# Mutating a minibinder against NADH-quinone oxidoreductase

Our target was NADH-quinone oxidoreductase from Negativicutes, possibly just one domain of it.

Target sequence: MSRKYLNKVLLGKIENIFKDSVEFIGEEDSPAILTDAKHLLDVLTYLKKEPAIWLNMLSNETAVDYPEYYEMVYHLYSQMVGHTVVVKVRLPKENPVVPSITKIWQSADFQEREIYDLMGIIFEGHSNLKRILLPDDFEGHPLQKNFKALKRETGC

Starting binder: EEDFSEEQFEILEALLDKYKEEIREKIKEYMEARESGKSDEEIDKAYEKLQEVLNEMRKERPKLYYLFPN

Structure prediction before any mutation:
Amino acid sequence: MSRKYLNKVLLGKIENIFKDSVEFIGEEDSPAILTDAKHLLDVLTYLKKEPAIWLNMLSNETAVDYPEYYEMVYHLYSQMVGHTVVVKVRLPKENPVVPSITKIWQSADFQEREIYDLMGIIFEGHSNLKRILLPDDFEGHPLQKNFKALKRETGC
Amino acid sequence: EEDFSEEQFEILEALLDKYKEEIREKIKEYMEARESGKSDEEIDKAYEKLQEVLNEMRKERPKLYYLFPN
Repeated sequence: MSRKYLNKVLLGKIENIFKDSVEFIGEEDSPAILTDAKHLLDVLTYLKKEPAIWLNMLSNETAVDYPEYYEMVYHLYSQMVGHTVVVKVRLPKENPVVPSITKIWQSADFQEREIYDLMGIIFEGHSNLKRILLPDDFEGHPLQKNFKALKRETGC
Repeated sequence: EEDFSEEQFEILEALLDKYKEEIREKIKEYMEARESGKSDEEIDKAYEKLQEVLNEMRKERPKLYYLFPN
């Protein structure tokens, strides 16, 4: 399947609606949309529901640990129109909180739990934000680059 | 279309269960390498092995979404 990025007319429409709440970054022909935690749900809801855009599928949701921040990365795709876009949000490491997008795409449920479990990012509004890979009593988030293994004083 | 059914969630959970023990093992190996003061190369190798298993699981997850589109 050949995939294409949102065209410039649609990008201009997004910019006009969200103005300073979004920024286009990366390659000029296929920019990612950078937004913040405060505006994320409004941006994503618009991208899903706007008929000419209609990003009905969350293809992947990941997080990247950069020196100064965590970056959430949302890969969105329209099965009907056949185009794609990447949305990004940067979170402070001392308070890595972002809204859950499960009310927009329920497929995000397990992906958010995986990211929480391993990286420690908090997804506000997730109905069941618990570890999904590590044991419930595991302490810490081992894929953080600054993680230090905690010794278990009680044996479990 | 907007929500996964109970059956779809059970299928996703079964996928997680398929990989869970191997992922936990690789996490332990990675953490032990960091704690025991192994070389950066050995730590990176353990990290790469962990990422390989995670990526195998992650590649299967979208395939399940296509089975239950919308």

All structures and binding changes here were predicted by computer, and none was measured at the bench.

## p.Arg24Met/p.Met57Tyr

Let's begin with the binder's Arg24, in helix 1, which hydrogen-bonded to the backbone of target Leu133 and lay against Leu134 and Pro135. Binder Met57, in helix 2, only grazed target Glu114.

The variant was predicted to diminish binding. Met24 lost the hydrogen bond and Leu134, while Tyr57 made only glancing contacts. Either mutation could have been responsible. The starting binder remained the template, our best design so far.

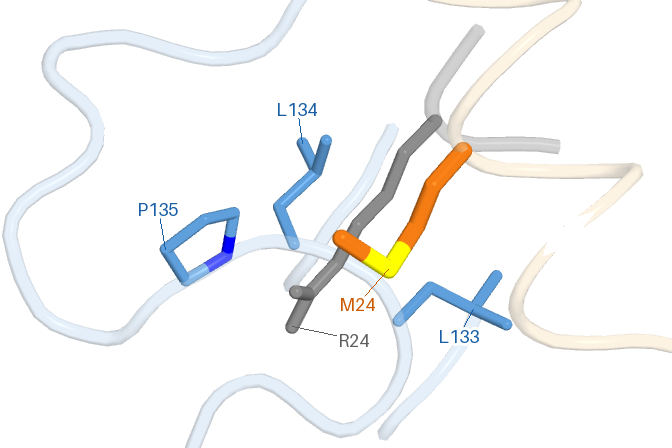
Here p.Arg24Met is shown with target Leu133, Leu134 and Pro135, the old side chain gray, the new one orange and target residues blue. Throughout, dashed lines are the polar contacts of just the one model drawn; the description keeps to bonds found in a majority of the models.

## p.Phe4Leu/p.Glu13Arg/p.Tyr30Glu

Phe4, in the binder's opening loop, rested on target Gln106 and Ser107, with a backbone hydrogen bond to Gln106. In helix 1, Glu13 touched target Phe110, and Tyr30 touched Leu143.

Predicted binding was essentially unchanged, so the template stood. Leu4 kept only the packing on Gln106, Arg13 still met Phe110, and Glu30 made little contact. A new hydrogen bond from binder Tyr47 to the target's Leu143 backbone may have compensated.

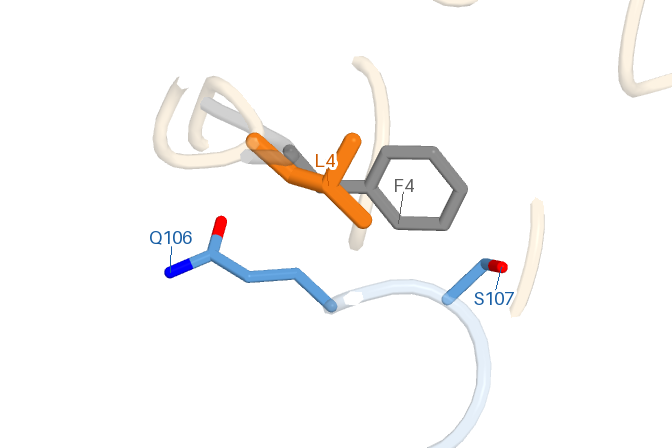
This is p.Phe4Leu beside target Gln106 and Ser107.

## p.Lys20Leu/p.Leu54Met

The binder's Lys20 brushed target Ile132 and Leu133 from helix 1, while Leu54 sat against target Leu118 from helix 2.

This pair left predicted binding about level and was not kept. Leu20 settled onto Leu133 and Met54 held Leu118, suggesting that this greasy patch accepted different hydrophobic shapes.

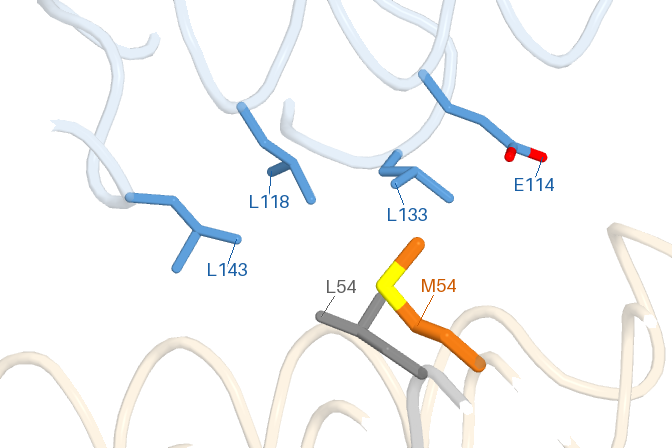
Target Glu114, Leu118, Leu133 and Leu143 surround p.Leu54Met.

## p.Phe4Gln/p.Met31Phe

Now back to binder Phe4, on target Gln106 and Ser107, together with helix 1's Met31, which reached target Phe138, Pro142 and Phe147.

These mutations were predicted to diminish binding, and the template stayed. Gln4 found no stable partner, and Phe31 traded Phe138 and Pro142 for Ala149. A polar residue at 4 or a rigid ring at 31 may have fitted poorly.

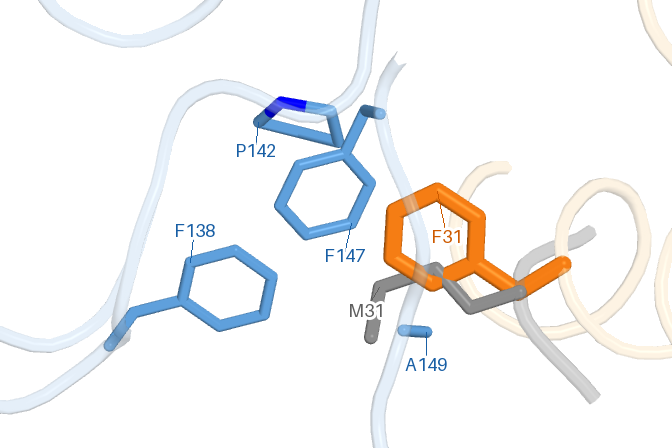
Here p.Met31Phe appears with target Phe138, Pro142, Phe147 and Ala149.

## p.Glu35Gln/p.Arg61Lys

Binder Glu35, in helix 1, hardly reached target Ala149. Arg61, in helix 2, leaned on target Gln111 and formed a salt bridge with Glu114.

The variant was set aside, being predicted to diminish binding. Gln35 remained peripheral, and Lys61 lost the bridge despite keeping its charge. Arginine's longer reach and broad guanidinium group probably suited this spot better.

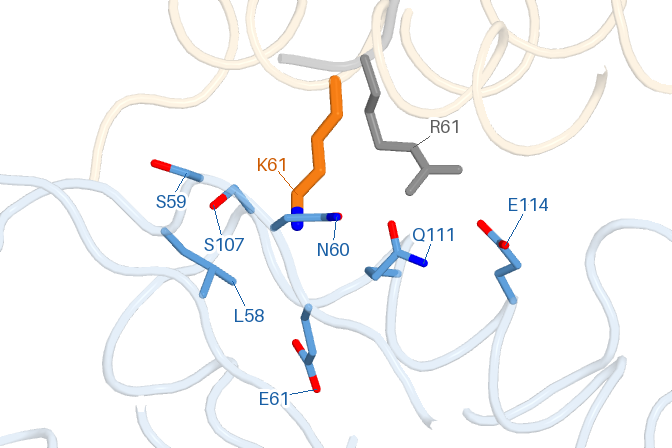
This view shows p.Arg61Lys near target Asn60, Gln111 and Glu114.

## p.Arg24Val/p.Ile27Arg/p.Arg34Trp

All three sites lay in the binder's helix 1. Arg24 held the target's Leu133 backbone, Ile27 nestled against Leu134 and Pro142, and Arg34 hydrogen-bonded to the backbone of Lys145 and Phe147.

The trio was predicted to diminish binding sharply and was dropped. No reliable bound arrangement emerged, so there were no new contacts to interpret. Placing a charge at the hydrophobic position 27 was one plausible cause.

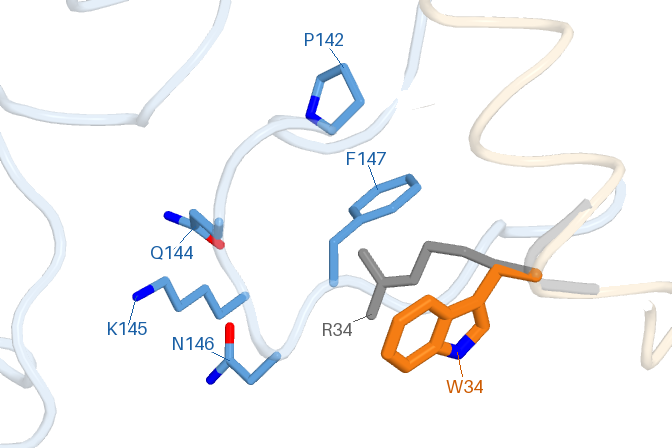
With the variant laid onto the earlier design's pose, p.Arg34Trp appears near target Lys145 and Phe147.

## p.Phe9Tyr/p.Arg34Ile

Binder Phe9, early in helix 1, contacted target Gln106, Asp109 and Phe110. Farther along, Arg34 bonded to the target backbone at Lys145 and Phe147.

Together, the mutations were predicted to boost binding greatly, and this became the template. Tyr9 kept its ring on Phe110 and hydrogen-bonded to Gln106 and Asp109. Ile34 packed against Phe147 and Lys148, and binder Asp40 gained a salt bridge to target Lys148. Replacing a positive charge with a hydrophobe plausibly suited this lysine-rich stretch, though neither mutation was tested alone.

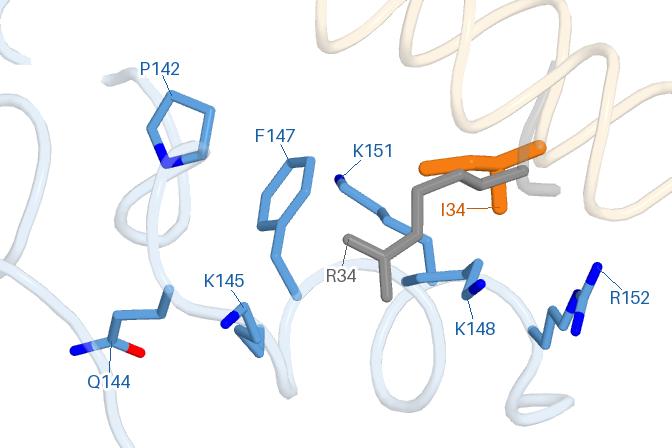
Here p.Arg34Ile faces target Phe147, Lys148, Lys151 and Arg152.

## p.Tyr65Phe/p.Pro69Phe

Near the end of the binder's helix 2, Tyr65 touched target Ser107 and hydrogen-bonded to its backbone. Pro69 had no lasting contact.

This variant was predicted to boost binding and took over as the template. Phe65 packed on target Met57 and Ser107, while Phe69 reached Met57 and Gln79. Covering the methionine with two rings may have outweighed the lost hydrogen bond.

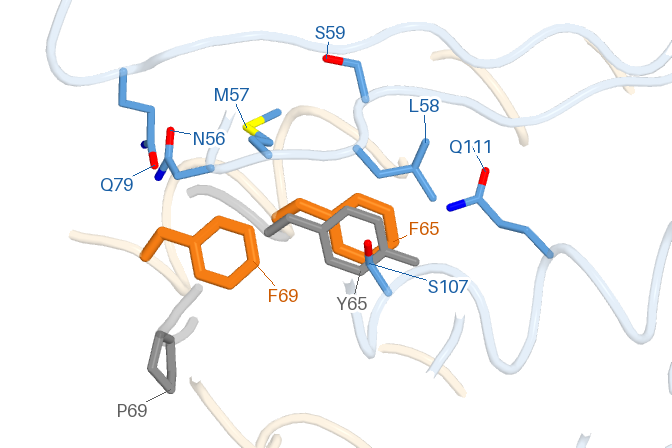
Both p.Tyr65Phe and p.Pro69Phe are shown with target Met57, Gln79 and Ser107.

## p.Lys38Gln/p.Met57Arg

Lys38, in the loop between the binder's helices, skimmed target Arg152. The binder's Met57 lay at the fringe of target Glu114 and Leu133.

The pair was predicted to diminish binding, leaving the template in place. Gln38 remained marginal, while Arg57 made a salt bridge with Glu114. But binder Phe4 lost target Gln106, and Leu12 lost Phe110. The new bridge may have come at the cost of shifting the binder.

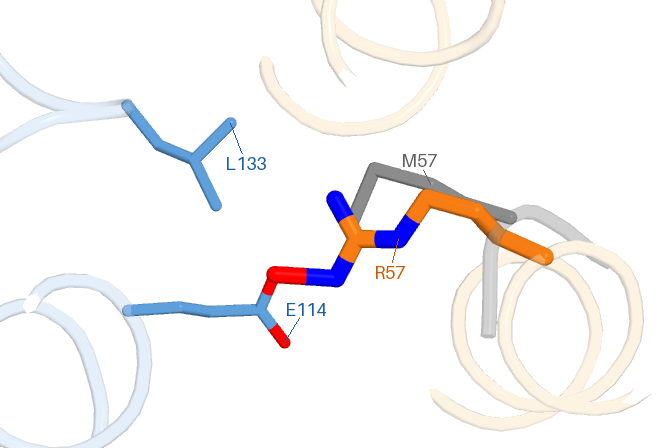
This is p.Met57Arg beside target Glu114 and Leu133.

## p.Glu1Asp/p.Leu12Phe/p.Phe69His

At the binder's tip, Glu1 grazed target Lys48 and Ile104. Leu12, in helix 1, sat on target Phe110, and Phe69 covered Met57 and Gln79.

A large effect followed: the variant was predicted to diminish binding and was discarded. Asp1 had no steady partner, while Phe12 and His69 kept the old contacts. Binder Tyr9, however, lost target Gln106. Crowding by Phe12 or the greater polarity of His69 might have mattered, but the contacts did not settle it.

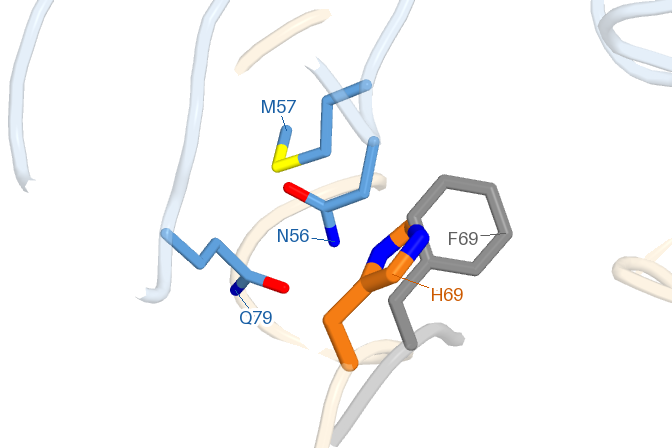
Target Asn56, Met57 and Gln79 accompany p.Phe69His.

## p.Glu1Asp/p.Met31Ala/p.Pro62Ile

Again binder Glu1 was barely engaged. Met31 touched target Phe138 and Phe147, and Pro62, in helix 2, touched Ser59.

This combination was predicted to boost binding, giving us a new template. Asp1 stayed free, Ala31 retained Phe147, and Ile62 spanned Ser59 and Asn60. Binder Ile34 also gained target Arg152. A smaller residue at 31 may have let the helix settle, while isoleucine offered the target's strand more surface. Since Asp1 appeared here too, it probably had not caused the previous decline.

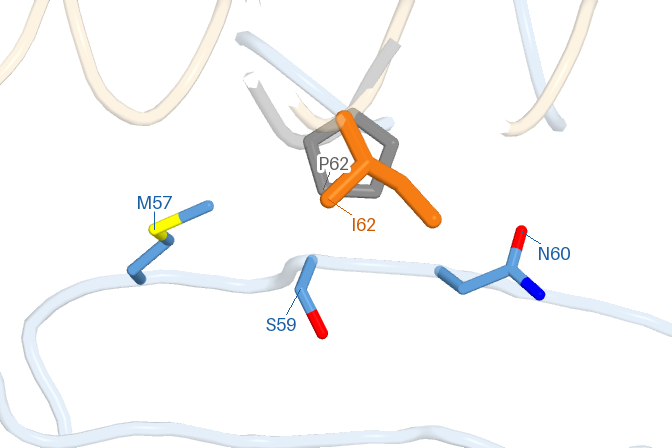
Here p.Pro62Ile lies by target Met57, Ser59 and Asn60.

## p.Asp3His/p.Asp40Glu

Asp3, in the binder's opening loop, rested on target Gln106. Asp40, in helix 2, formed a salt bridge with target Arg152.

Predicted binding hardly moved, and neither mutation was kept. His3 loosened its contact, while the longer Glu40 bridged both Lys148 and Arg152. Such bridges may have added little because water competes for exposed charges.

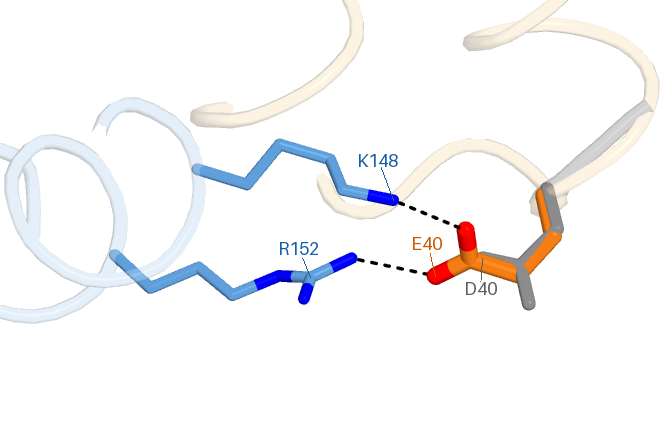
This view shows p.Asp40Glu with target Lys148 and Arg152.

## p.Glu13Met/p.Phe65Tyr

Binder Glu13 lay against target Phe110, and Phe65 now sat on target Ser59 and Ser107.

The mutations were predicted to diminish binding, so the template held. Met13 kept Phe110. Tyr65 recovered its hydrogen bond to the Ser107 backbone, but both it and binder Ile62 lost target Ser59. That fitted a preference for phenylalanine at 65, although Met13 could have contributed.

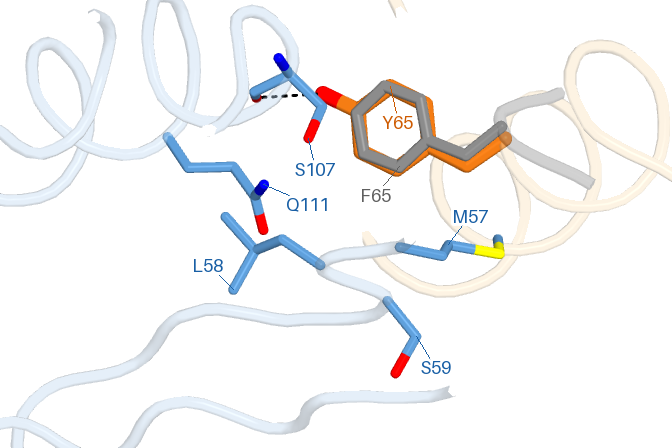
Here p.Phe65Tyr appears with target Met57, Ser59, Ser107 and Gln111.

## p.Ile27Val/p.Leu54Phe/p.Arg58Lys

The binder's Ile27 contacted target Leu134, Phe138 and Pro142. In helix 2, Leu54 met target Leu118 and Leu143, and Arg58 paired with Glu114.

With predicted binding about the same, the template was retained. Val27 kept all its partners, and Phe54 added Glu114 and Leu133. Lys58 exchanged the salt bridge for a hydrogen bond to the target's Glu61 backbone. Broader packing may have offset that loss.

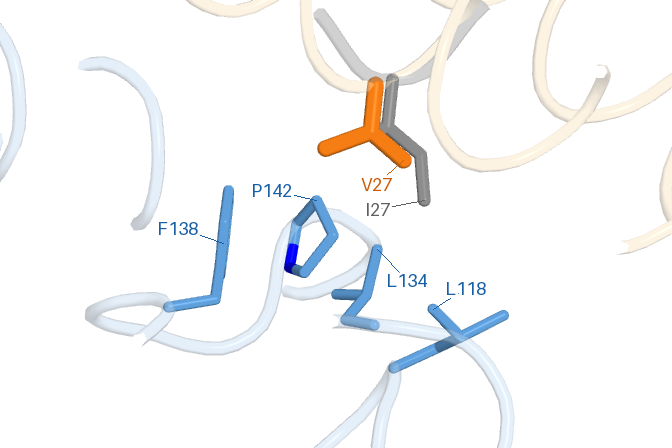
Target Leu118, Leu134, Phe138 and Pro142 surround p.Ile27Val.

## p.Phe4Glu/p.Arg58Lys

Binder Phe4 still lay on target Gln106 and Ser107, and Arg58 still bridged to Glu114.

This variant was predicted to diminish binding severely and was not carried forward. Glu4 left its site, Lys58 lost the bridge, and binder Tyr9 lost its hydrogen bond to target Asp109. Because Lys58 had just been tolerated in other company, the likelier cause was replacing a hydrophobic anchor with a charge.

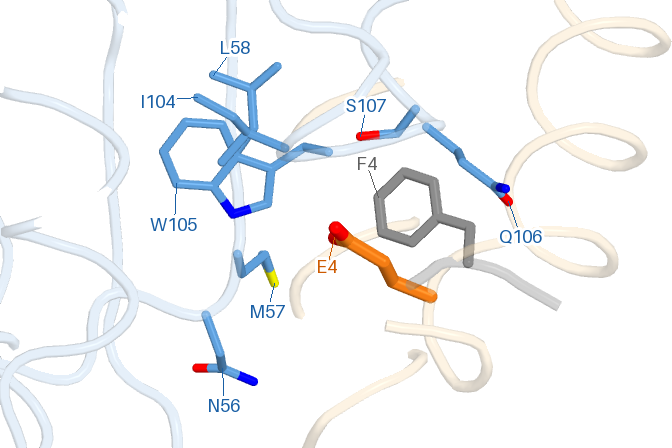
With the old binder laid onto the new pose, p.Phe4Glu appears near target Asn56, Gln106 and Ser107.

## p.Tyr9Phe/p.Leu16Tyr/p.Asp40Ala

Binder Tyr9 hydrogen-bonded to target Gln106 and Asp109. Leu16, in helix 1, touched target Ile132 and Leu133, and Asp40 paired with Arg152.

The prediction showed no clear change in binding, and the template stayed. Phe9 packed without hydrogen bonds, and Ala40 lost contact. Tyr16 kept the old partners, reached Phe110 and hydrogen-bonded to Glu114. Either it compensated, or the lost polar contacts had been worth little.

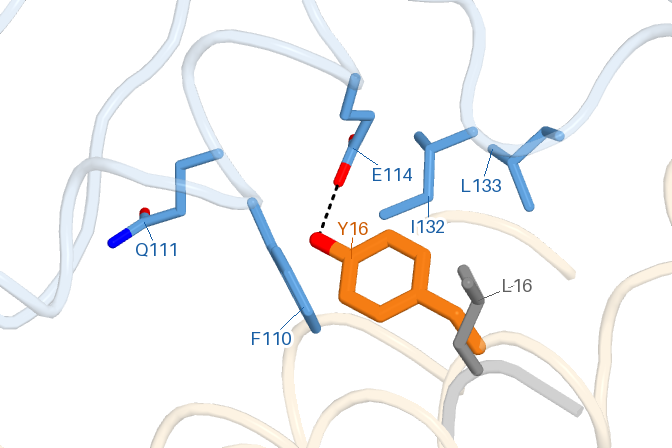
This is p.Leu16Tyr among target Phe110, Glu114, Ile132 and Leu133.

## p.Arg24Leu/p.Tyr47Met

Binder Arg24 bonded to the target's Leu133 backbone and lay on Leu134 and Pro135. Tyr47, in helix 2, rested on target Leu143.

Predicted binding held steady, and the template was unchanged. Leu24 barely engaged, Met47 kept Leu143, and binder Lys20 moved onto target Leu133. Arg24's hydrogen bond therefore seemed dispensable, at least in this setting.

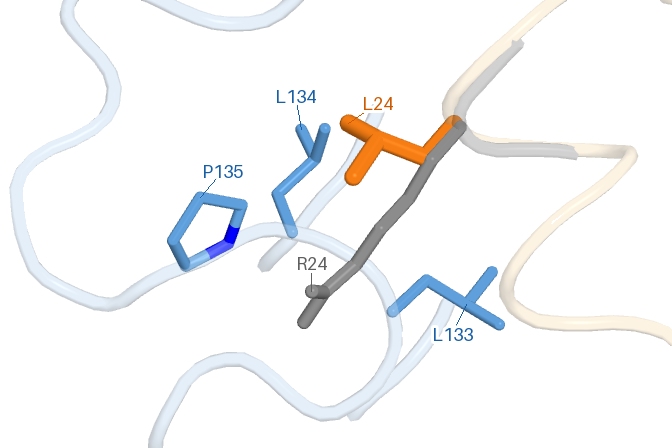
Here p.Arg24Leu sits by target Leu133, Leu134 and Pro135.

## The p.Glu1Asp/p.Phe9Tyr/p.Met31Ala/p.Arg34Ile/p.Pro62Ile/p.Tyr65Phe/p.Pro69Phe design

This was the best design overall. Its interface was modelled with confidence, and its mutations together were predicted to boost binding greatly over the start.

Final binder: DEDFSEEQYEILEALLDKYKEEIREKIKEYAEAIESGKSDEEIDKAYEKLQEVLNEMRKERIKLFYLFFN

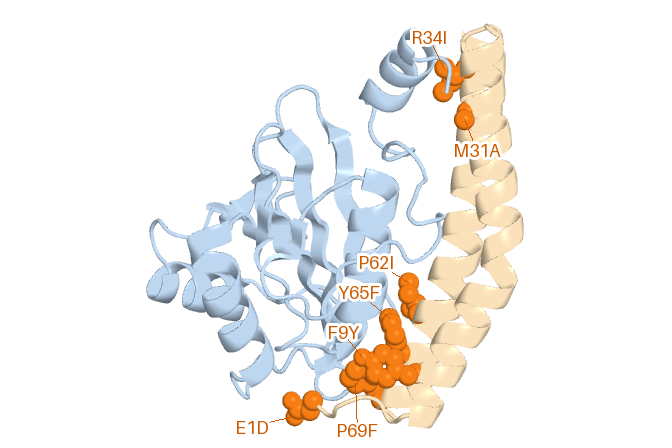
The whole final complex shows the target in pale blue, the binder in pale orange and the changed side chains as orange spheres.

So what did this target want? Remembering that mutations always came in groups, we can say the predictions favored a largely hydrophobic face. That meant phenylalanine or leucine at binder position 4 against target Gln106, an aromatic at 9 and leucine at 12 against Phe110, and hydrophobes at 16, 27 and 54 against the patch around Leu118, Leu133 and Leu134.

Near target Phe147, they favored a small residue at binder position 31 and isoleucine at 34. Along target Ser59, Ser107 and Gln79, they favored isoleucine at 62 and phenylalanine at 65 and 69. Among charged contacts, binder Arg61 facing target Glu114 looked most worth keeping.

The predictions argued against polar or charged residues at binder position 4, arginine at 27, large rings at 31 or 34, and tyrosine or arginine at 57. An extra salt bridge or hydrogen bond was no guarantee of better predicted binding.